Minibinder variants against a Clostridiaceae long-chain fatty acid–CoA ligase

The target was a long-chain fatty acid–CoA ligase from a Clostridiaceae bacterium, possibly a single domain of it.

Target sequence: MIITGRKKNVIVAKNGKNVFPEEIEFLLQQQPLIAEVVVSGVEGRDGDVLIQAEIFPDREAVDEDPELKGLPLTDERVKTKVEEQVREINRKLVAYKAVRSVVLRDEEFPKTTARKIKRQY

Starting binder sequence: SELRRLLRRVKKLFRTHDRYPYFNPERKFAVLREIIRSWRRYARPRDRAIIERFVRAYLAAGDDVEAKIEAIEDMNDALEYSLEKLVRREENQ

In silico complex, binder last:
């Protein structure tokens, strides 16, 4: 499956260096509460480019957490815990690659059907 | 449980646009290797042998990117199948 909706494959940071959304998306995807993520550049208050992660939380992982069980995926308490997991990834990134904006969604990202399925036993 | 968390990680690994031009297979293989390390203590010998065959195929591919991609896809599918069986067994206990 291929997620659609990402406008650009590269973000140009303030320092002129390229930031590849896929690098950050891969790291974020490994976090338990994050089922799907799309990373993009957005305009901040000063006109600077900020790195934003739009995140579809993992329903099963949310429901395993006693503090979050049963909450809507976009509940502010879910967002707080997702932001903690994003901060963990930011510690592994150089400053200009850090995710500074998190937006939650309650639906899967739109997808195409391109996938390869192999069964080998 | 650990098995459920491993299964979720395996299911997520190929959900993005990461085959071309975005992502090389080495990063996915590193994650699979980490999952395999944890999974091995639960795995049946047959499933271990199947996965080890795909690991060897990956390592033997050298600079053949398409062969590497095929090997990690096979690894991921085999891990998912194995983990689904293990999770079902855990739920029945």

All structures and binding outcomes here were computed from models of the complex, not measured.

1. In the T16F/Y22P variant, predicted recognition of the target was about the same. Binder T16, in helix 1, had grazed target M1, I3 and Q29, and loop residue Y22 had rested against target N9 and E22. The variant could not be placed reliably, and the parent sequence was kept.

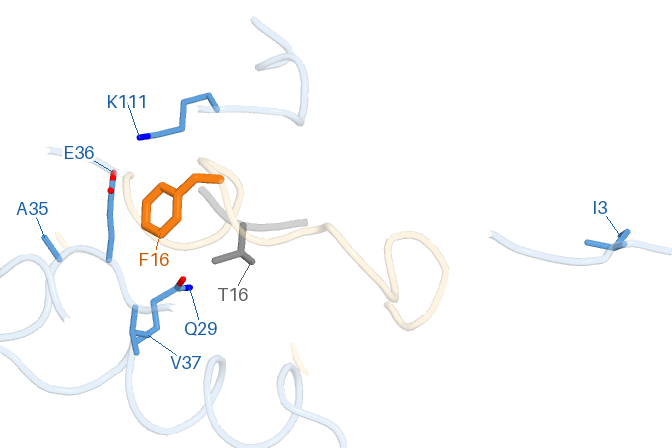
T16F near target I3, Q29 and E36, with the old side chain gray, the new one orange and target residues blue. These views use one predicted model apiece and draw its polar contacts as dashes; the discussion ignores those that don't recur across predictions.

2. Owing to H17F and R46W, the modelled complex weakened. Binder H17, in helix 1, had lain against target I2 and I3, while R46, in helix 3, had no consistent partner. The variant's position was too uncertain to show which replacement mattered.

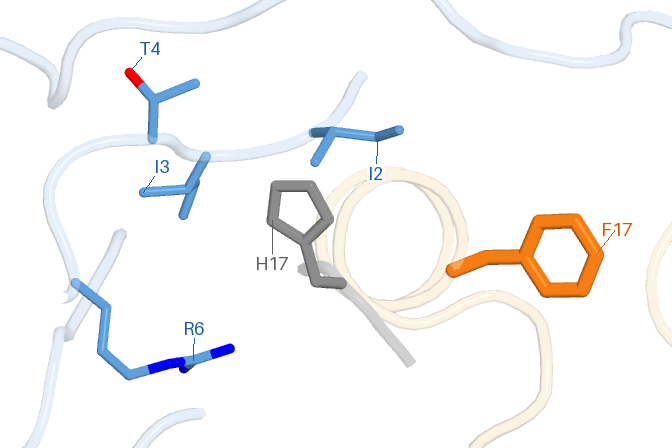
H17F overlaid on the parent pose, beside target I2, I3, T4 and R6.

3. Swapped into the parent sequence, H17F, F54Q and E73D left predicted binding essentially unaltered. The binder shifted, bringing F17 and T16 against target F26 and R19 into a salt bridge with target E25. Binder L13 left F26, and positions 54 (helix 3) and 73 (helix 4) lost target Q120 and K116. Gains and losses may have cancelled, and nothing was carried forward.

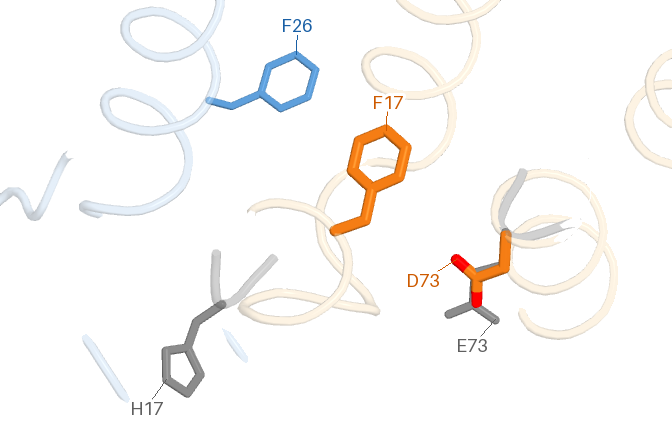
H17F and E73D with target F26, the old binder overlaid on the new pose.

4. For the R8H/Y81I variant, predicted binding deteriorated. Binder R8, in helix 1, had formed salt bridges with target E60 and E64, and Y81, in helix 4, had touched target Y121. No reliable pose emerged, but shorter, mostly uncharged histidine would be a poor substitute between those carboxylates.

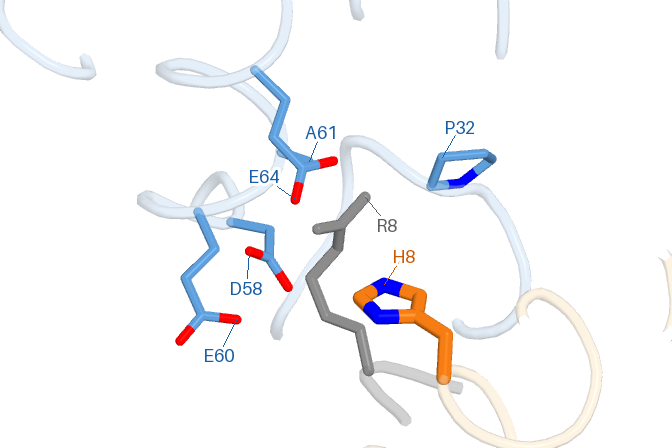
R8H near target D58, E60 and E64.

5. In the F23N/R27K variant, modelled recognition was intact, and the parent sequence stayed. Binder loop position 23 had no lasting contact either way. In helix 2, K27 lay against target F26 as arginine had, suggesting that either long side chain could cover the ring.

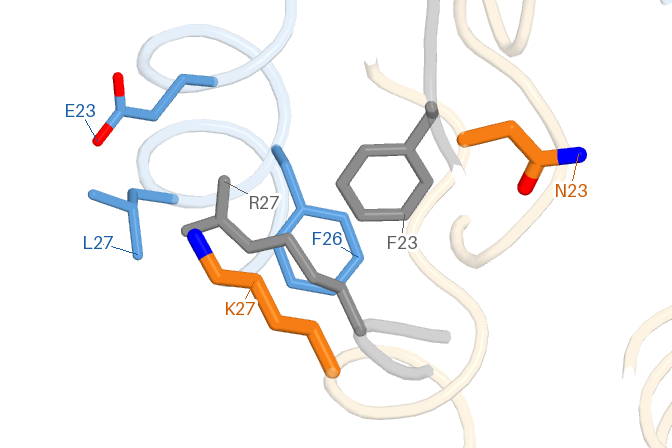
R27K and F23N near target E23, F26 and L27.

6. With R8F, K12D and K28D, the complex was predicted to weaken. Besides the R8 salt bridges, the parent had K12 (helix 1) hydrogen-bonded to the backbone of target Q29, Q31 and I34, and K28 (helix 2) against target F26. The variant's placement was uncertain, but aspartate cannot donate hydrogen bonds to backbone carbonyls as lysine does.

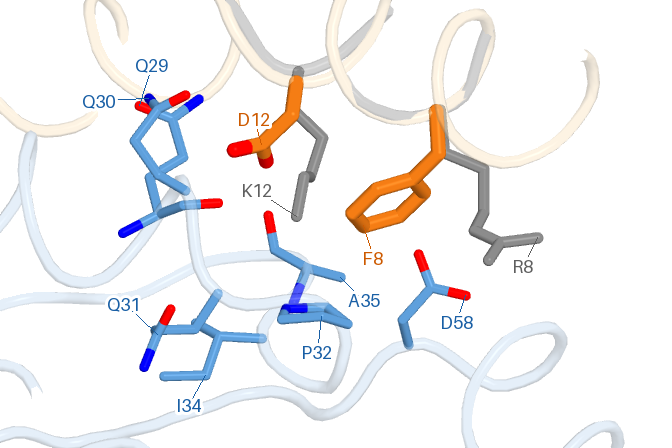
K12D and R8F overlaid on the parent pose, near target Q29, Q31, I34 and D58.

7. Introduced together, I50V and D74R boosted predicted binding, and this variant became the parent sequence. The binder shifted, and both position 50 (helix 3) and Y81 lost contact with target Y121. Position 74 (helix 4) had no stable partner before or after, so the contacts did not explain the gain.

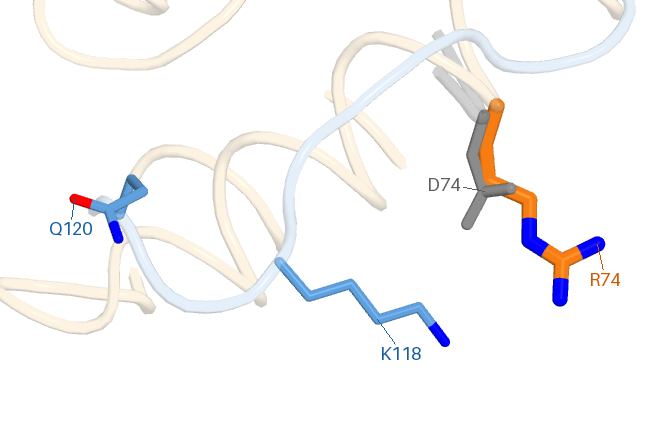
D74R near target K118 and Q120.

8. For the L13A/Y22F/K28R variant, modelled binding deteriorated. Binder L13 (helix 1) and K28 had both touched target F26, and Y22 now lay against target F20. Alanine may have left F26 less covered, though there was no dependable pose to confirm it.

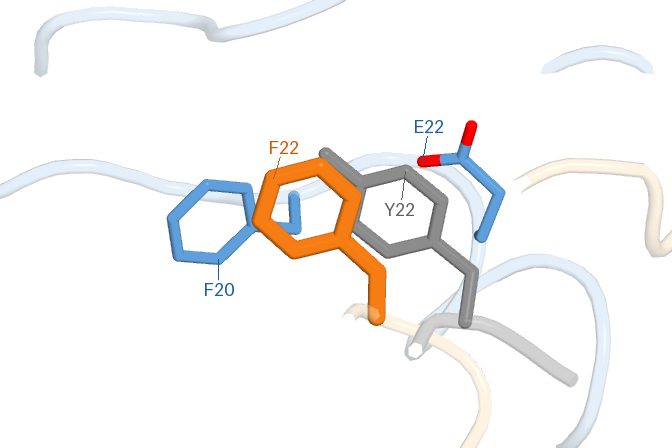
Y22F beside target F20 and E22.

9. In the R8E/R15E variant, predicted recognition was far poorer, with no trustworthy pose. In the parent, binder R8 paired with target D58, E60 and E64, while R15 (helix 1) paired with target E36 and hydrogen-bonded to the A35 backbone. Glutamates facing these acidic residues probably turned attraction into repulsion.

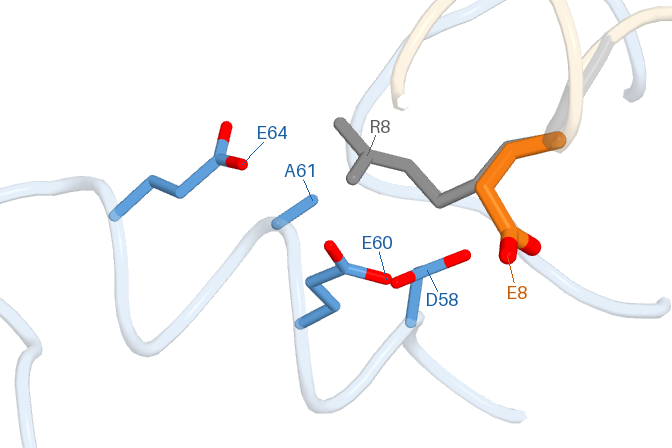
R8E overlaid on the parent pose, near target D58, E60 and E64.

10. With R15Q and E73M, the modelled complex held about as before, and neither was kept. The pose shifted, and binder Q15 still touched target E36 but lacked the salt bridge and backbone hydrogen bond. M73 exchanged a salt bridge with target K116 for contact with I117 and R119, which may have compensated.

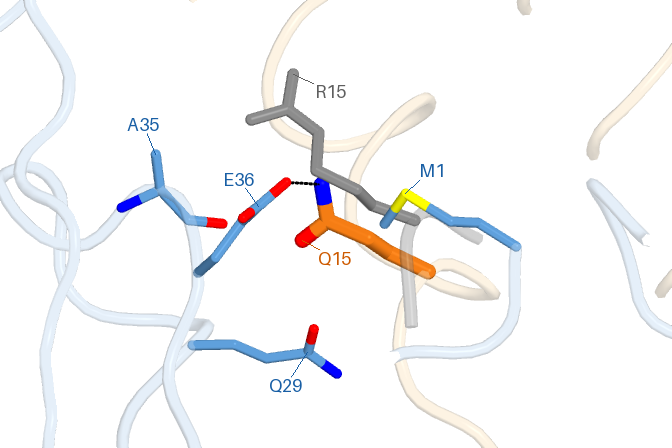
R15Q near target Q29, A35 and E36.

11. Swapped into helix 1, H17Y and R19F did not appreciably alter predicted binding, so the parent sequence remained. As the binder shifted, position 17 moved from target R115 and K116 to I3, and position 19 went from resting on target R6 to brushing G5. Neither original contact appeared essential.

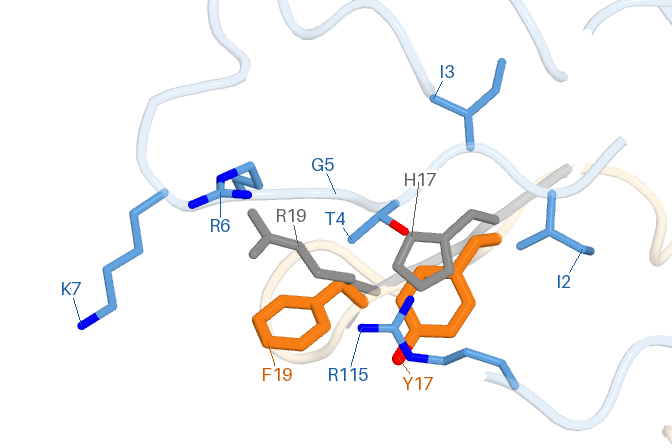
H17Y and R19F near target I3, G5, R6 and R115.

12. For the R8Y/H17W variant, predicted binding deteriorated sharply, and its placement was unresolved. Tyrosine could not reproduce binder R8's salt bridges with the target's acidic cluster. Bulky tryptophan may also have fitted poorly where H17 had met target R115 and K116.

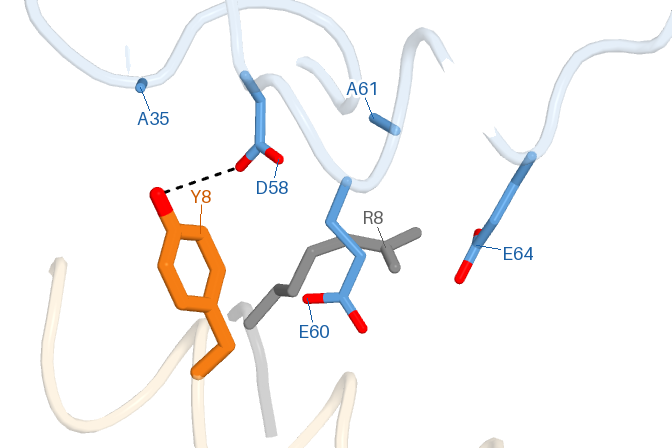
R8Y near target D58, E60 and E64.

13. In the Y20K/V31P variant, modelled recognition was much poorer, without a reliable pose. Binder loop residue Y20 had no regular partner, whereas V31, in helix 2, had touched target F26 and Q30. Proline lacks the backbone NH that a helix needs and may have distorted this one.

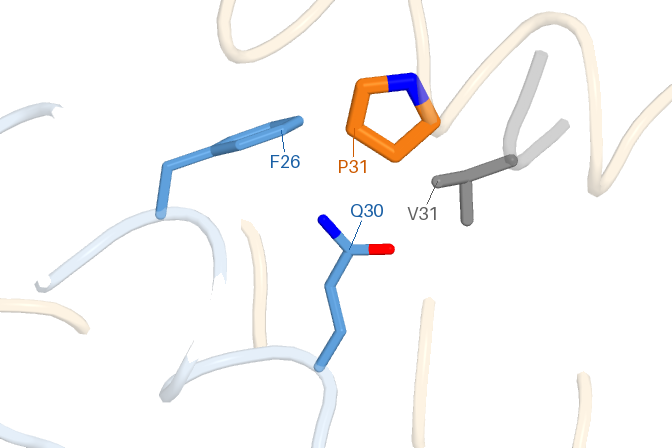
V31P beside target F26 and Q30.

14. Owing to R8Q and E66R, the predicted complex weakened greatly and had no well-defined pose. Binder E66, in helix 4, had made no persistent target contact. Suspicion therefore fell on position 8, where glutamine was polar but offered no charge to target D58, E60 and E64.

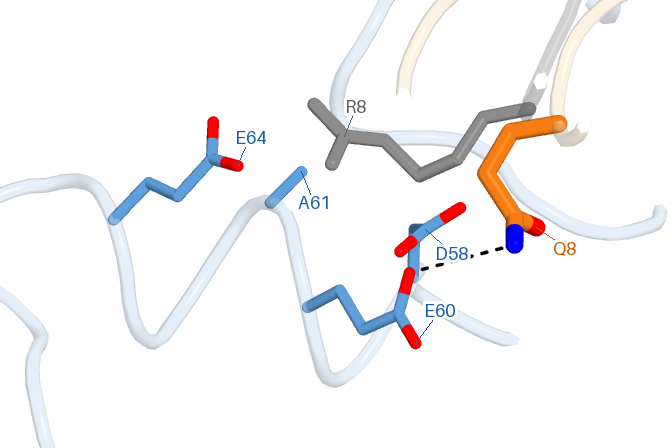
R8Q near target D58, E60 and E64.

15. Placed in the parent sequence, T16F, E73A and A78Y greatly boosted predicted binding, and all were carried forward. Where binder T16 had only skimmed target Q29, F16 lay across the target helix at E22, E25, F26 and Q29. In helix 4, A73 traded the salt bridge with target K116 for contact with I117. Position 78, previously unengaged, now met target Y121 through side-chain contact and a backbone hydrogen bond. The binder shifted, with Y20 reaching target E22 and hydrogen-bonding to E25, while L13 left target F26. The added rings plausibly buried more surface, but no single replacement could be credited, and T16F had brought no gain alongside Y22P in variant 1.

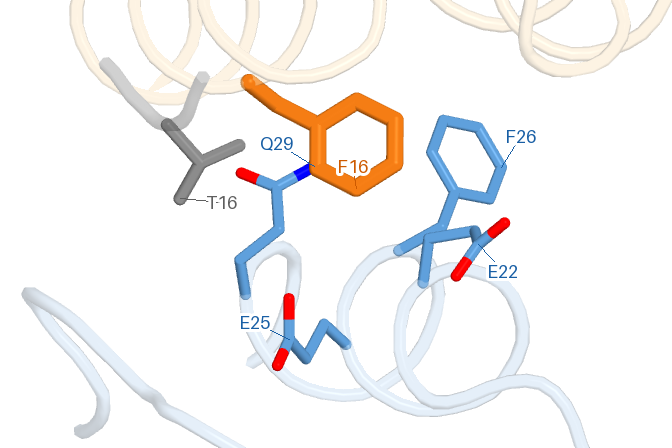
T16F with target E22, E25, F26 and Q29.

16. For the F16L/Y78H/Y81Q variant, modelled binding deteriorated. Binder L16 kept target F26 and Q29 but no longer reached E22 or E25. H78 and Q81 both lost target Y121, as did the hydrogen bond from binder D77. Smaller side chains apparently covered both patches less well.

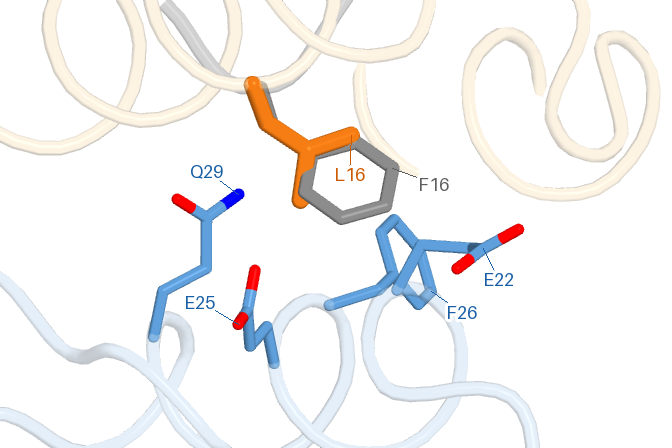
F16L with target E22, E25, F26 and Q29.

17. In the F16L/Y78V variant, predicted recognition was far poorer. Binder L16 again fell short of target E22 and E25. V78 still touched target Y121, as V50 now did, but its backbone hydrogen bond and D77's contacts with Y121 disappeared. Nonpolar contact alone seemed insufficient there, although the contacts did not explain why this loss exceeded the previous one.

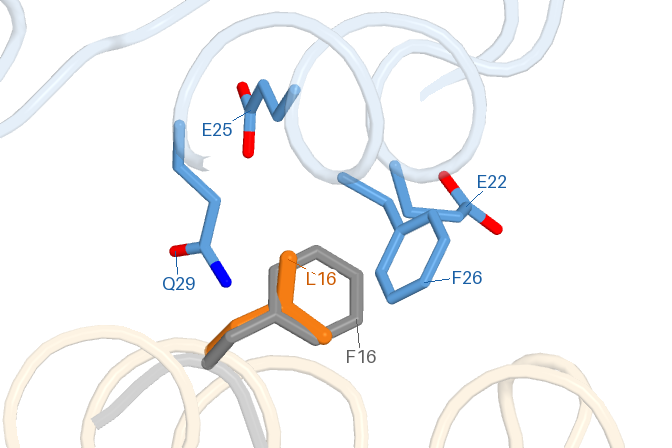
F16L, here paired with Y78V, beside target E22, E25, F26 and Q29.

18. Owing to K12L, R27A and D77F, the modelled complex weakened greatly, and the binder took a different pose. L12 touched target Q29 but could not make lysine's hydrogen bonds to the target backbone. A27 lost target F26, and F77 (helix 4) lost the salt bridge to target R119 and hydrogen bond to Y121. These polar links had probably helped fix the binder's orientation.

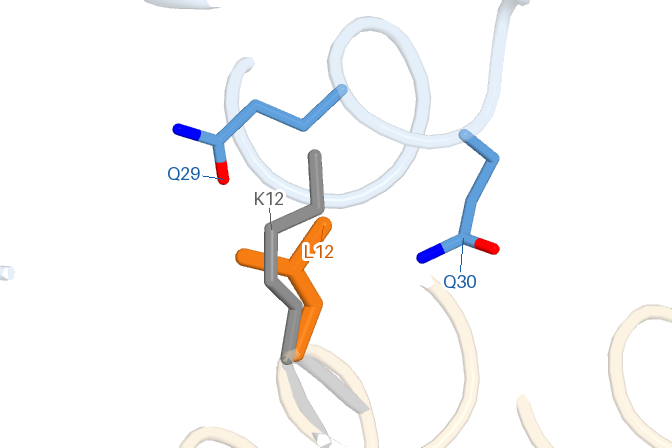
K12L near target Q29 and Q30, the old binder overlaid on the new pose.

19. Swapped into helix 1, D18E and R19D severely impaired predicted binding. Binder position 18 went from grazing target A114 and R115 to grazing E22 and I117, and position 19 lost target I3. The shifted binder regained L13's contact with target F26, but F16 left E22, E25 and F26. Added negative charge near those target glutamates may have displaced it.

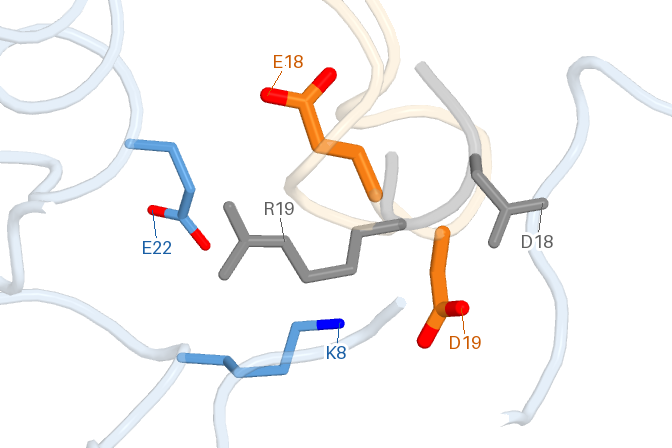
R19D and D18E near target K8 and E22, the old binder overlaid on the new pose.

The best design overall was variant 15, carrying T16F, I50V, E73A, D74R and A78Y. Its interface was modelled with confidence, and it was predicted to bind far better than the starting binder.

Final binder sequence: SELRRLLRRVKKLFRFHDRYPYFNPERKFAVLREIIRSWRRYARPRDRAVIERFVRAYLAAGDDVEAKIEAIARMNDYLEYSLEKLVRREENQ

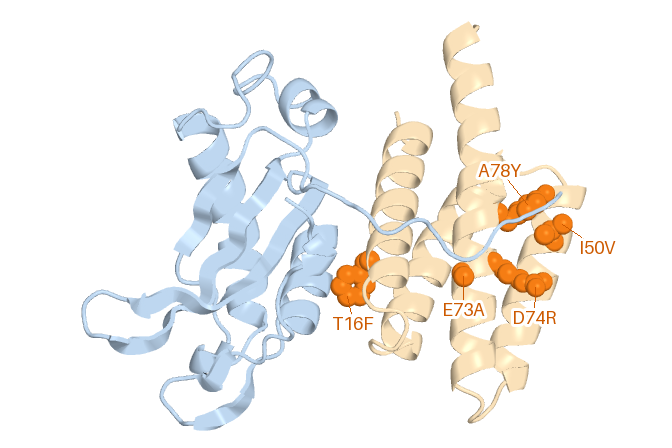
The final complex, with the target pale blue, the binder pale orange and side chains that differ from the start as orange spheres.

The predictions favored a basic helix 1, with binder R8 facing target D58, E60 and E64, K12 bonding to the backbone of target Q29, Q31 and I34, and R15 facing target E36. Every variant that replaced R8 or K12 fared worse, whereas one with glutamine at 15 held level. The target helix from E22 to Q29 favored aromatic cover from binder F16, Y20 and F23, with a long side chain at 27 against target F26. At the target's C-terminal end, the preferred arrangement put binder A73 against I117, D77 with R119 and Y121, and Y78 and Y81 against Y121. Binder R74 lay near the like-charged target R119, so its benefit remained uncertain.

Because replacements always came in groups, these preferences were inferences. The predictions argued against added acidic residues at binder positions 8, 12, 15 and 19, smaller side chains at 16 and 78, loss of the carboxylate at 77, and proline within helix 2.